# Side-chain substitutions in a minibinder against a putative quinol monooxygenase

The target is a putative quinol monooxygenase from Actinomycetes.

Target sequence: MPDPSRDGRPRTDGTSPKATFVSINQMQPKDGQRDQLIALLTEFAVSIHAEPGCTHYSVHQAPDETGPLTIIQAYSSVEAFDEHAVWMRPNVPRLAALLAAPLRPPVLYESVPLSGNPKESLRPGPA

Starting minibinder: LLRPFLYYYVDEEKMERAIELYRKYKDKLSKEEFKKLVMEVLGTDEENYTDFIIFLLKEYFKELERR

This is the structural model for those sequences.
């Protein structure tokens, strides 16, 4: 056959990923409360990783351990995200109490399904 | 859907009451007076949390007005 002469043609849906919700939060801890914030986010991790629709949960900071924490979460569906929200609601005031500034809404992304052969199957790559 | 994000952070009943407060009073009270009412509805004295909920309410009503 032709190379991808059918540009833009979707593949058979048997293995195509569905849209995924990815949320990215930034949280600046109050002075002297960075370790407490990390501990609270660690406490949440057990339950969040156990959620059936959670595909990712990680927490990041600058190497010099200053500035905001960045939290990245991914869910397989809107419904899974809603179930997480129900679980999280009673914990939000505790979380907000550790922050130097009001919470900001997460930056929310919908994953773009990649068509064709993913490079990860051949080689996760340096550029 | 912006409306599901409103409920990520507060119980549905409390958020519905907060939506009513915003609709009734957003242009009638000072920021401080409105915040105290929202804190009472939310059942909290955590100002960072309350400020976040108020921010979400503002974004929700901005989205409704764009239609």
């Amino acid at each position: 056959m032709p190379d991808p002469s059918r540009d833009g043609r979707p593949r058979t849906d048997g293995t195509s990923p569905k849209a995924t919700f990815v949320s990215i939060n930034q949280m600046q801890p109050k002075d002297g409360q960075r370790d407490q914030l990390i501990a609270l986010l660690t406490e949440f991790a057990v339950s969040i990783h156990a959620e059936p629709g959670c595909t990712h949960y990680s927490v990041h900071q600058a190497p010099d351990e200053t500035g905001p924490l960045t939290i990245i979460q991914a869910y397989s569906s809107v419904e899974a995200f809603d179930e997480h929200a129900v679980w999280m609601r009673p914990n939000v005031p505790r979380l907000a109490a550790l922050l130097a500034a009001p919470l900001r809404p997460p930056v929310l992304y919908e994953s773009v399904p990649l068509s064709g052969n993913p490079k990860e199957s051949l080689r996760p790559g340096p550029a | 859907l912006l409306r599901p994000f409103l409920y990520y952070y507060v119980d549905e009943e409390k958020m519905e009451r907060a939506i009513e407060l915003y609709r009734k009073y957003k242009d009638k009270l000072s920021k401080e007076e409105f915040k105290k009412l929202v804190m009472e509805v939310l059942g909290t004295d955590e100002e960072n949390y309350t400020d976040f909920i108020i921010f979400l309410l503002k974004e929700y009503f901005k989205e409704l007005e764009r239609r």

Every structure and outcome here was computed, and none rests on a binding measurement.

## Candidate 1

With Glu46Met and Phe52Ile, the binder ranked lower than the template, meaning the best design so far (here, the starting one). Glu46, in a loop, had rested against the target's Ala97, and Phe52, in helix 4, against its Leu103 and Arg104. The variant could not be placed reliably, so its contacts offered no explanation.

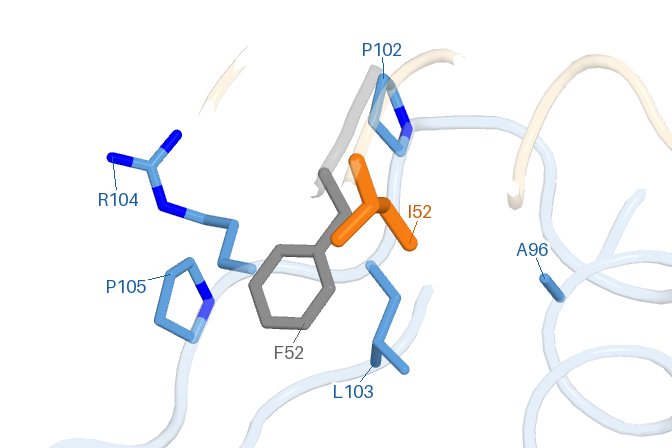
Phe52Ile near the target's Leu103 and Arg104, with the old side chain gray, the new one orange and target residues blue. Each close-up shows one of several predicted models, with close polar atoms joined by dashes; some don't hold up in repeat predictions, and the text doesn't count them.

## Candidate 2

The predicted effect of Tyr9Trp, Asn48Phe and Tyr49Phe was negative. Both tyrosines had touched the target's Val92, while Asn48 hydrogen-bonded to the target backbone at Ala96 and Leu99. A phenyl ring cannot replace an amide in such bonds, which may have mattered, though the new binding mode was uncertain.

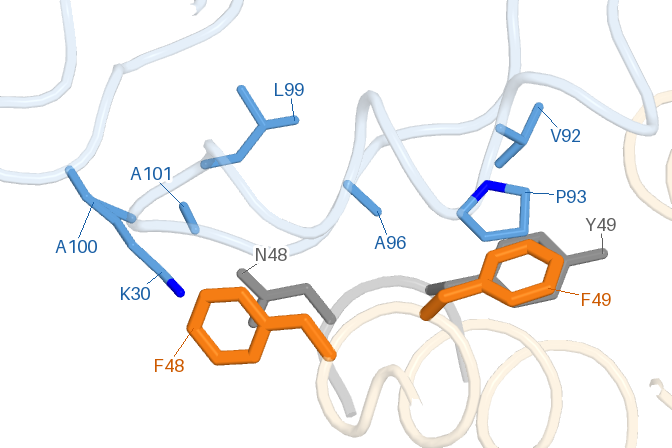
Asn48Phe and Tyr49Phe with the target's Val92, Pro93, Ala96 and Leu99.

## Candidate 3

Glu46Gln with Tyr49Phe also ranked lower. These were mild substitutions, removing a charge beside the target's Ala97 and a hydroxyl from the ring lying on its Val92 and Pro93. No dependable complex emerged, and the old contacts did not explain the loss.

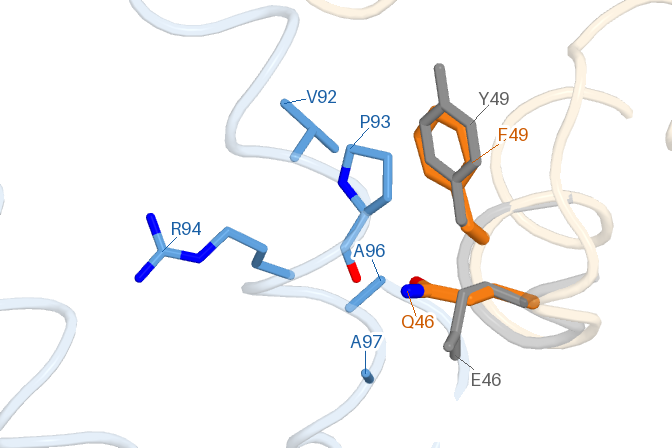
Tyr49Phe and Glu46Gln, laid onto the template's pose, near the target's Val92, Pro93 and Ala97.

## Candidate 4

Predicted affinity fell with Tyr7Glu and Tyr8Phe, both in helix 1. Tyr7 had made a backbone hydrogen bond to the target's Arg89, and Tyr8 had nestled against its Phe81 and Ala85. Glutamate keeps the backbone and phenylalanine the ring, so the cause was unclear, and the pose was too doubtful to help.

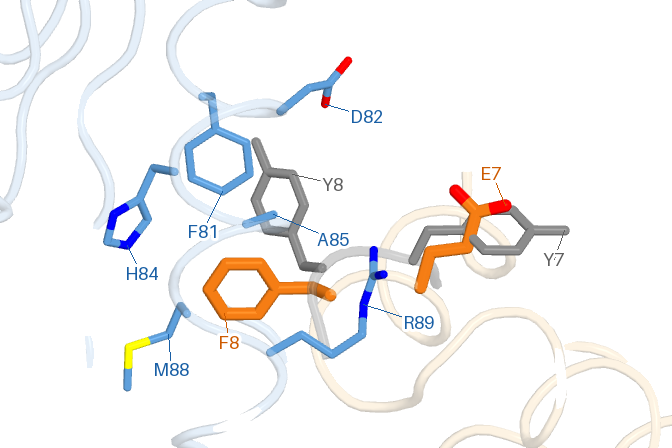
Tyr8Phe and Tyr7Glu beside the target's Phe81, Ala85 and Arg89.

## Candidate 5

Pro4Leu, Tyr49His and Phe52Leu together ranked below the template. Pro4 had made no lasting contact. The other substitutions put smaller side chains where rings had covered the target's Val92, Pro93, Leu103 and Arg104. Histidine may suit a nonpolar patch less than tyrosine does, but there was no trustworthy pose to check.

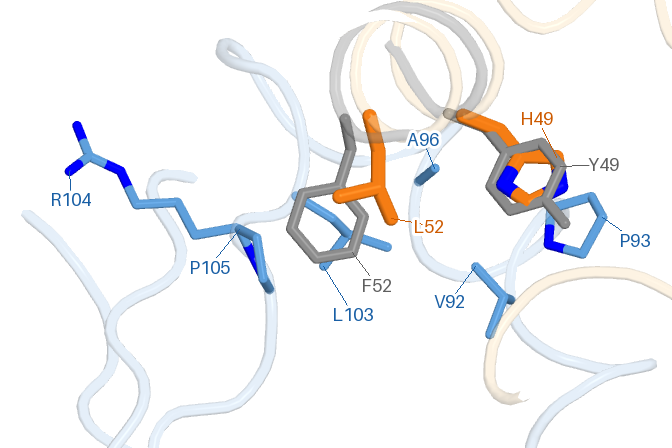
Phe52Leu and Tyr49His with the target's Val92, Pro93, Leu103 and Arg104.

## Candidate 6

For Phe5Leu, Glu46Val and Tyr49Leu, the predicted effect was negative. Phe5 had only grazed the target's Leu108, whereas Glu46 and Tyr49 had sat against the target helix carrying Val92, Pro93 and Ala97. Aliphatic side chains look reasonable for that surface, yet the variant found no convincing placement.

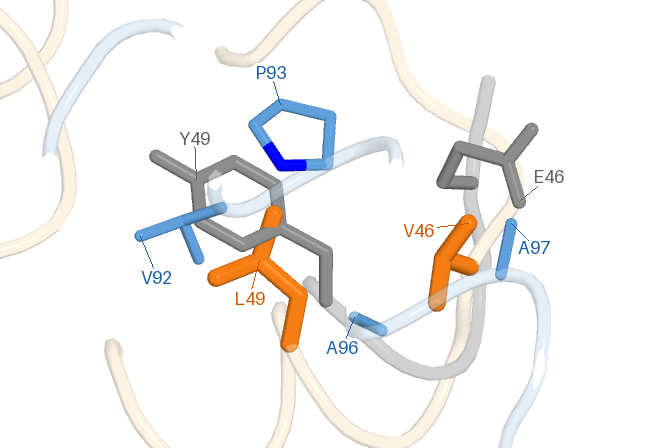
Tyr49Leu and Glu46Val facing the target's Val92, Pro93, Ala96 and Ala97.

## Candidate 7

Combining Tyr9Trp, Tyr49Phe and Phe52Val lowered predicted affinity, and the docking was again uncertain. Tryptophan may have been too bulky at the site where Tyr9 met the target's Val92. However, both candidates carrying it also had Tyr49Phe, so it could not be blamed alone.

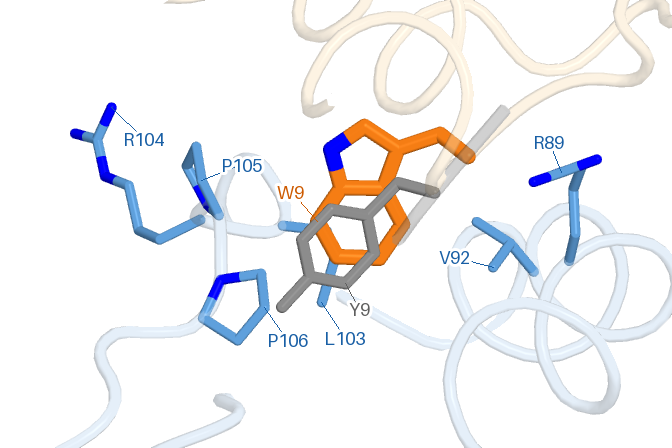
Tyr9Trp among the target's Arg89, Val92, Leu103 and Pro105.

## Candidate 8

Pro4Arg with Tyr7Glu ranked about level with the template, which was kept. Arg4 formed a salt bridge with the target's Asp82, and the binder's Tyr8 now touched Asp82 too. Glu7 preserved the backbone hydrogen bond to the target's Arg89, showing that this bond did not need tyrosine. The added contacts brought no net predicted gain.

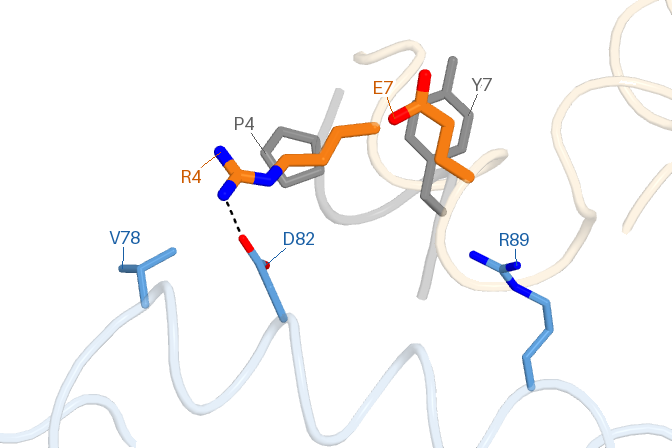
Tyr7Glu and Pro4Arg with the target's Val78, Asp82 and Arg89.

## Candidate 9

The pair Asn48Phe and Leu56Trp ranked lower. Leu56, in helix 4, had only brushed the target's Pro105, and Asn48 again gave up the amide suited to the target backbone at Ala96 and Leu99. Lost hydrogen bonds or added bulk could have been responsible; the pose remained unresolved.

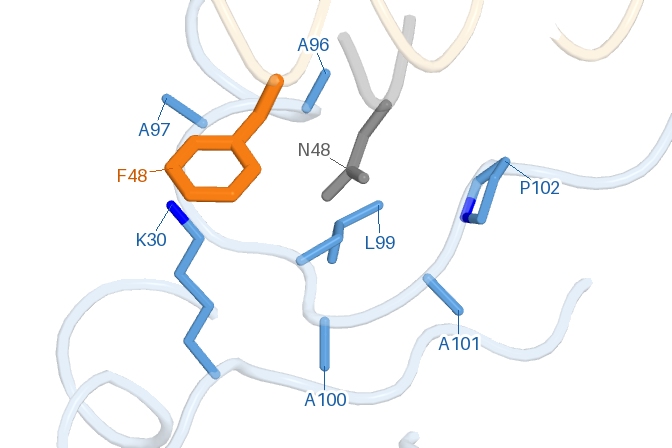
Asn48Phe beside the target's Ala96, Leu99, Ala100 and Ala101.

## Candidate 10

Tyr7Ile and Glu46Asn had a negative predicted effect. Isoleucine's branching can strain a helix, here at the residue whose backbone bonded to the target's Arg89, and asparagine has less reach than glutamate toward its Ala97. Without a credible complex, both ideas stayed speculative.

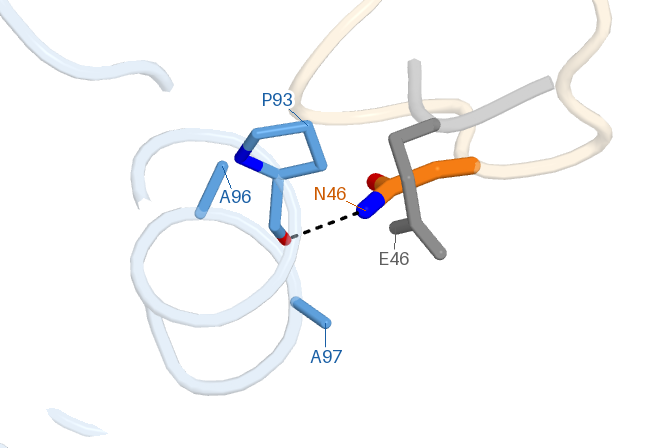
Glu46Asn near the target's Pro93, Ala96 and Ala97.

## Candidate 11

After Phe5Ile, Tyr49Trp and Leu56Val, predicted affinity fell. Phe5 and Leu56 had been only marginally in touch with the target, so the main contact at stake was that of Tyr49 with the target's Val92 and Pro93. A larger ring may have fitted poorly there, though the variant's position could not be pinned down.

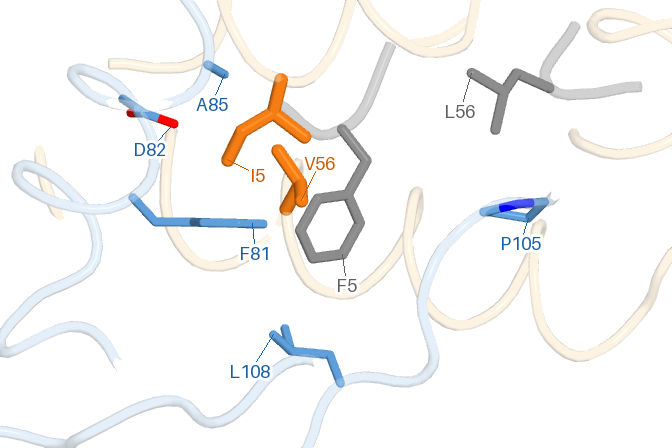
Phe5Ile and Leu56Val with the target's Phe81, Pro105 and Leu108.

## Candidate 12

With Tyr9Leu, Phe52Gly and Leu56Ser, the binder ranked far higher and became the template. Leu9 lay against the target's Leu103, whereas Tyr9 had met its Val92. Gly52 only skimmed the target's Pro102 and Leu103, and Ser56 made no consistent contact.

The gains appeared nearby. The binder's Phe5 reached the target's Arg104, while Asn48 gained contact with the target's Ala101 and a backbone-to-backbone hydrogen bond with its Leu103, losing the bond to Ala96. Removing bulk plausibly let the target loop settle closer. Isoleucine, leucine and valine at position 52 may have left too little room, but none of the three new substitutions was tested alone.

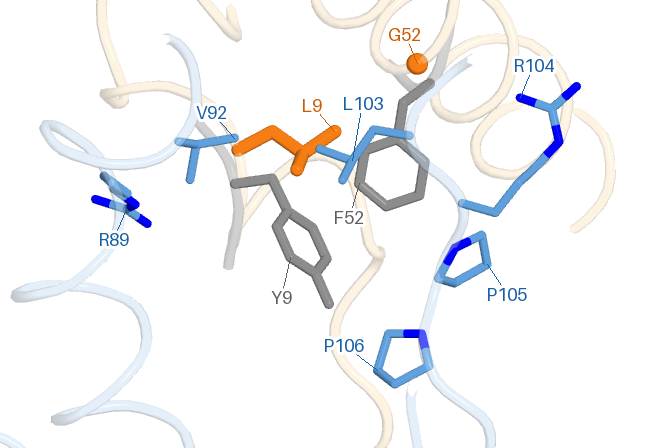
Tyr9Leu and Phe52Gly with the target's Val92, Leu103, Arg104 and Pro105.

## Candidate 13

Leu1Ser, Val10Ala and Phe55Tyr left the ranking essentially unchanged and were not kept. The pose shifted. Ser1 lost a faint contact with the target's Val78, Ala10 lacked Val10's backbone hydrogen bond to its Arg89, and Tyr55 touched its Arg104 but no longer Pro105.

The binder's Tyr8 and Leu9 picked up the target's Pro106 and Pro105, respectively. That perhaps offset the loss of Arg3's salt bridge to the target's Asp82 and of Phe5's contacts with its Arg104 and Pro106.

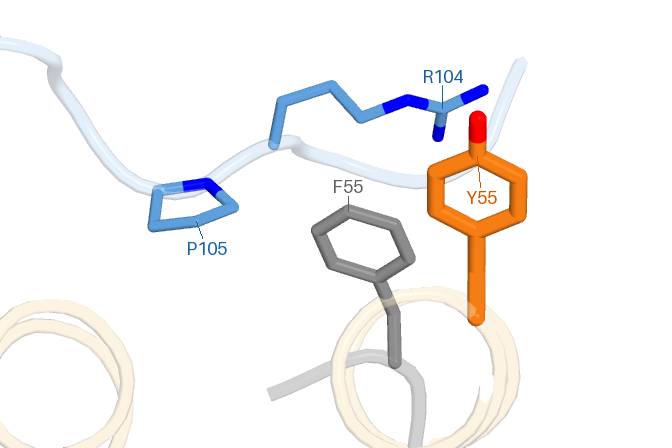
Phe55Tyr beside the target's Arg104 and Pro105.

## Candidate 14

Predicted affinity fell sharply with Phe5Trp, Tyr8Phe and Asp51Ala, and no reliable pose remained. In the template, Phe5 lay along the target's Arg104, Pro105 and Pro106, Tyr8 hydrogen-bonded to its Asp82, and Asp51 leaned on its Pro102. Crowding the loop, removing the hydroxyl or shortening residue 51 could each have contributed.

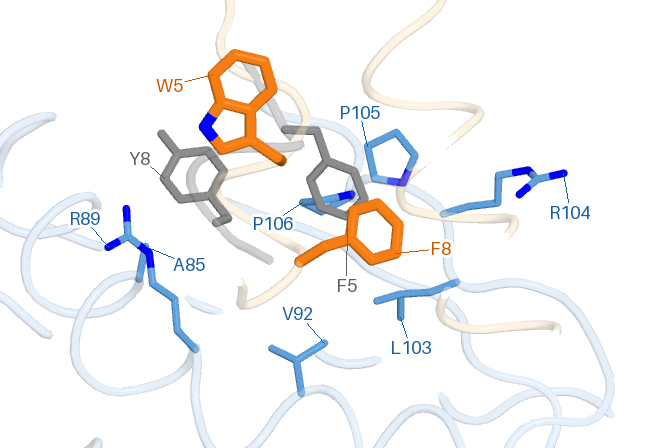
Tyr8Phe and Phe5Trp, laid onto the template's pose, near the target's Ala85, Arg104, Pro105 and Pro106.

## Candidate 15

Phe5Asp plus Tyr49Ile ranked far lower. Aspartate brought a charge to a site bordering the target's Pro105 and Pro106, and isoleucine replaced the flat ring on its Val92 and Pro93. Burying charge is costly, as is losing a good fit, but the uncertain model could not separate these possibilities.

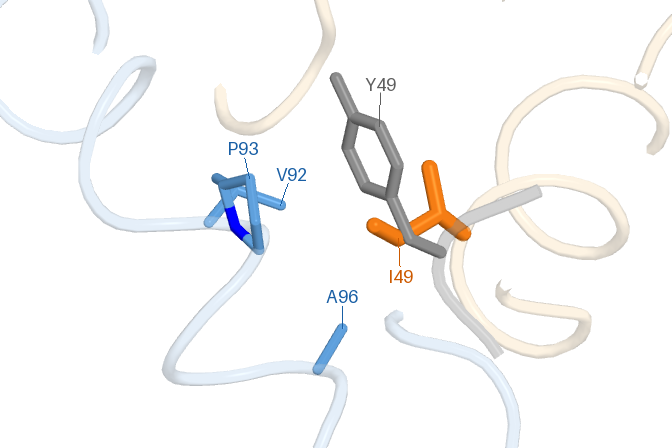
Tyr49Ile facing the target's Val92, Pro93 and Ala96.

## Candidate 16

The predicted effect of Leu1Asn and Tyr7Asp was negative. Asn1 lost the light touch on the target's Val78. Asp7 kept the backbone hydrogen bond to the target's Arg89 but lost tyrosine's packing against it. The binder's Tyr8 replaced Phe5 at the target's Pro106 and lost its bond to Asp82. Repulsion between Asp7 and the target's Asp82 was conceivable, although Glu7 had been tolerated alongside Arg4.

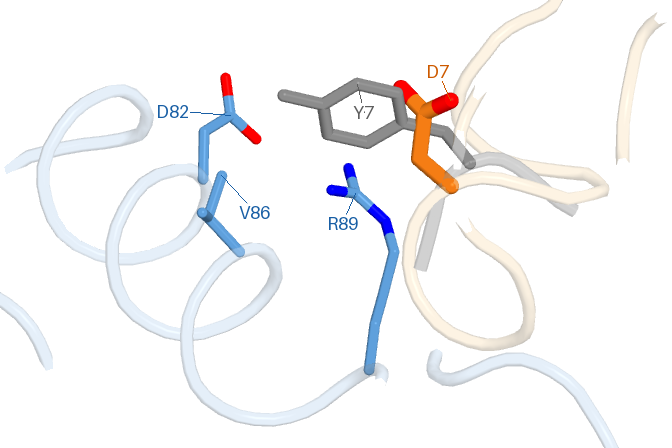
Tyr7Asp with the target's Asp82, Val86 and Arg89.

## Candidate 17

Phe5Asn and Phe55Ile raised predicted affinity, and this candidate became the template. Asn5 retained only the target's Pro105 from the stretch Phe5 had covered. Ile55 stayed on the target's Arg104 and traded Pro105 for Pro102.

The binder's Tyr8, Leu9 and Glu46 gained contact with the target's Pro106, Pro105 and Ala96, respectively, although Tyr8 lost its bond to Asp82. Removing these rings may have let neighbors approach the loop. Neutral asparagine would also be easier to bury than aspartate, but its contribution was not isolated.

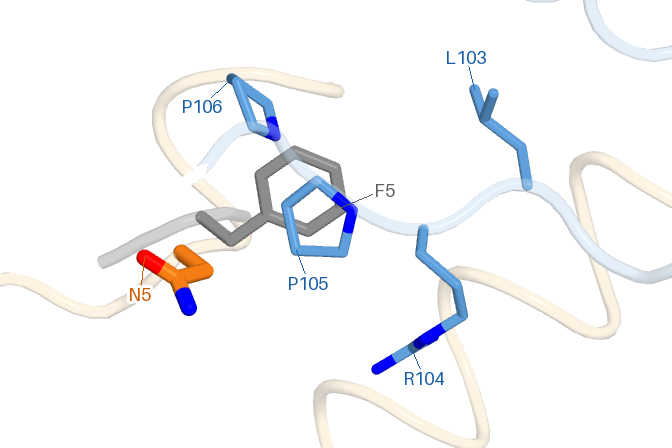
Phe5Asn alongside the target's Leu103, Arg104, Pro105 and Pro106.

## Candidate 18

Thr44Val with Asn48Glu had a strongly negative predicted effect, leaving no credible binding mode. Thr44, in a loop, had no stable contact with the target. Asn48 had fitted among the target's Ala96, Ala101 and Pro102 and bonded to its backbone at Leu99 and Leu103. Glutamate is longer, and its charged side chain cannot donate a hydrogen bond, making it the likelier cause.

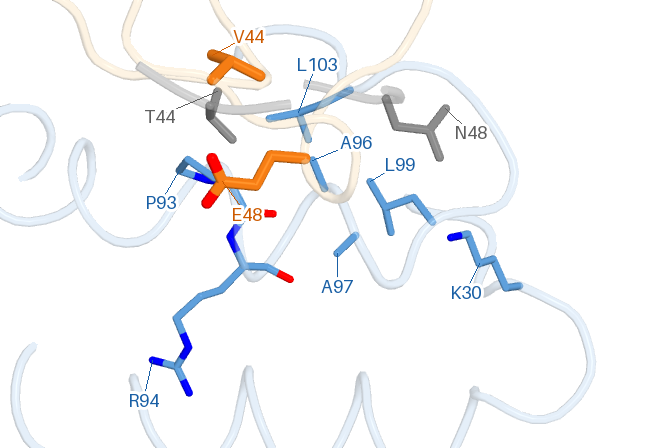
Asn48Glu and Thr44Val, laid onto the template's pose, near the target's Lys30, Ala96, Leu99 and Leu103.

## Candidate 19

Pro4Arg, Tyr7Asn and Val10Ala ranked higher and were carried forward. Where Pro4 had made no steady contact, Arg4 lay against the target's Phe81 and formed a salt bridge with its Asp82, replacing the one from the binder's Arg3. Asn7 shed tyrosine's packing against the target's Asp82 and Arg89, yet both Asn7 and Ala10 kept their backbone hydrogen bonds to Arg89. The binder's Tyr8 also reached the target's Met88 and Pro105.

Pro4Arg and Val10Ala had each appeared in a candidate with no net effect, so the benefit may have depended on the combination or on the newer template.

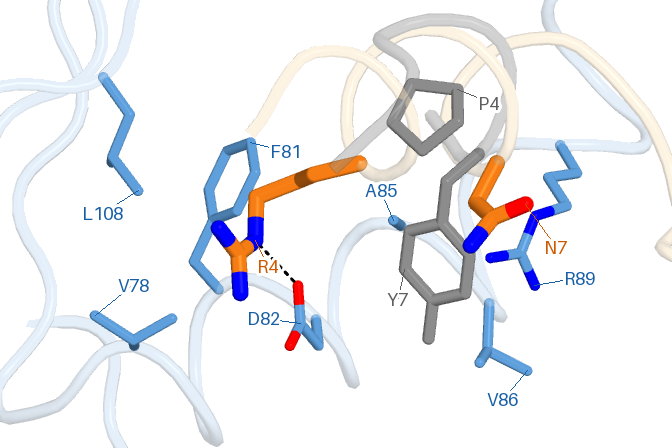
Tyr7Asn and Pro4Arg with the target's Phe81, Asp82, Ala85 and Arg89.

## The best design and what the target wants

Candidate 19 was the best overall, ranking far higher than the start, with a confidently predicted interface. It carried Pro4Arg, Phe5Asn, Tyr7Asn, Tyr9Leu, Val10Ala, Phe52Gly, Phe55Ile and Leu56Ser.

Final minibinder: LLRRNLNYLADEEKMERAIELYRKYKDKLSKEEFKKLVMEVLGTDEENYTDGIIISLKEYFKELERR

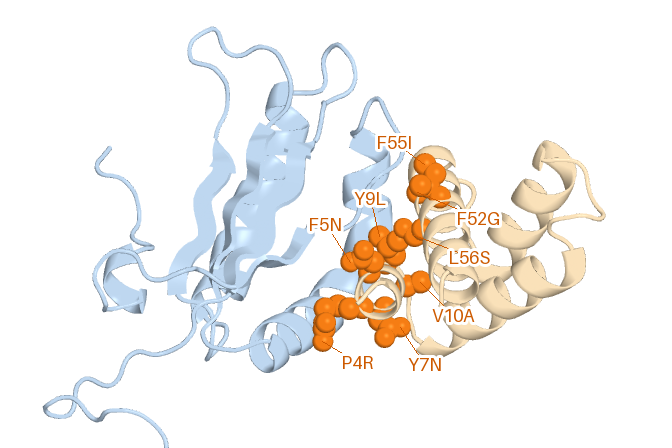
The final complex, with the target pale blue, the binder pale orange and side chains that differ from the start as orange spheres.

Since substitutions always came in groups, individual preferences are inferences. In helix 1, the predictions favored Tyr8 as an anchor, its ring among the target's Phe81, Ala85, Met88, Pro105 and Pro106, with a hydrogen bond to His84. They favored arginine at position 4 for the target's Asp82, and neutral, modestly sized Asn5 and Leu9 against its Pro105. Positions 7 and 10 held the target's Arg89 through their backbones, so small side chains sufficed.

In and just before helix 4, the predictions favored keeping Asn48, with its hydrogen bonds to the target backbone, Tyr49 over the target's Val92 and Pro93, and Glu46 against its Ala96 and Ala97. Every candidate that replaced one of these ranked lower. The binder's Asp51 and aliphatic Ile55 covered the target's Pro102.

The predictions also favored leaving room for the target loop from Pro102 to Pro106, with glycine at position 52 and serine at 56. In the final model, the target's Arg104 hydrogen-bonded to Gly52's backbone and to Ser56, touched Ile55 and formed a salt bridge with the binder's Glu59. The choices to avoid, on these predictions, were large hydrophobic side chains at positions 5, 52 and 56, tryptophan at 9, acidic residues at 5 and 48, and removal of Tyr8's hydroxyl.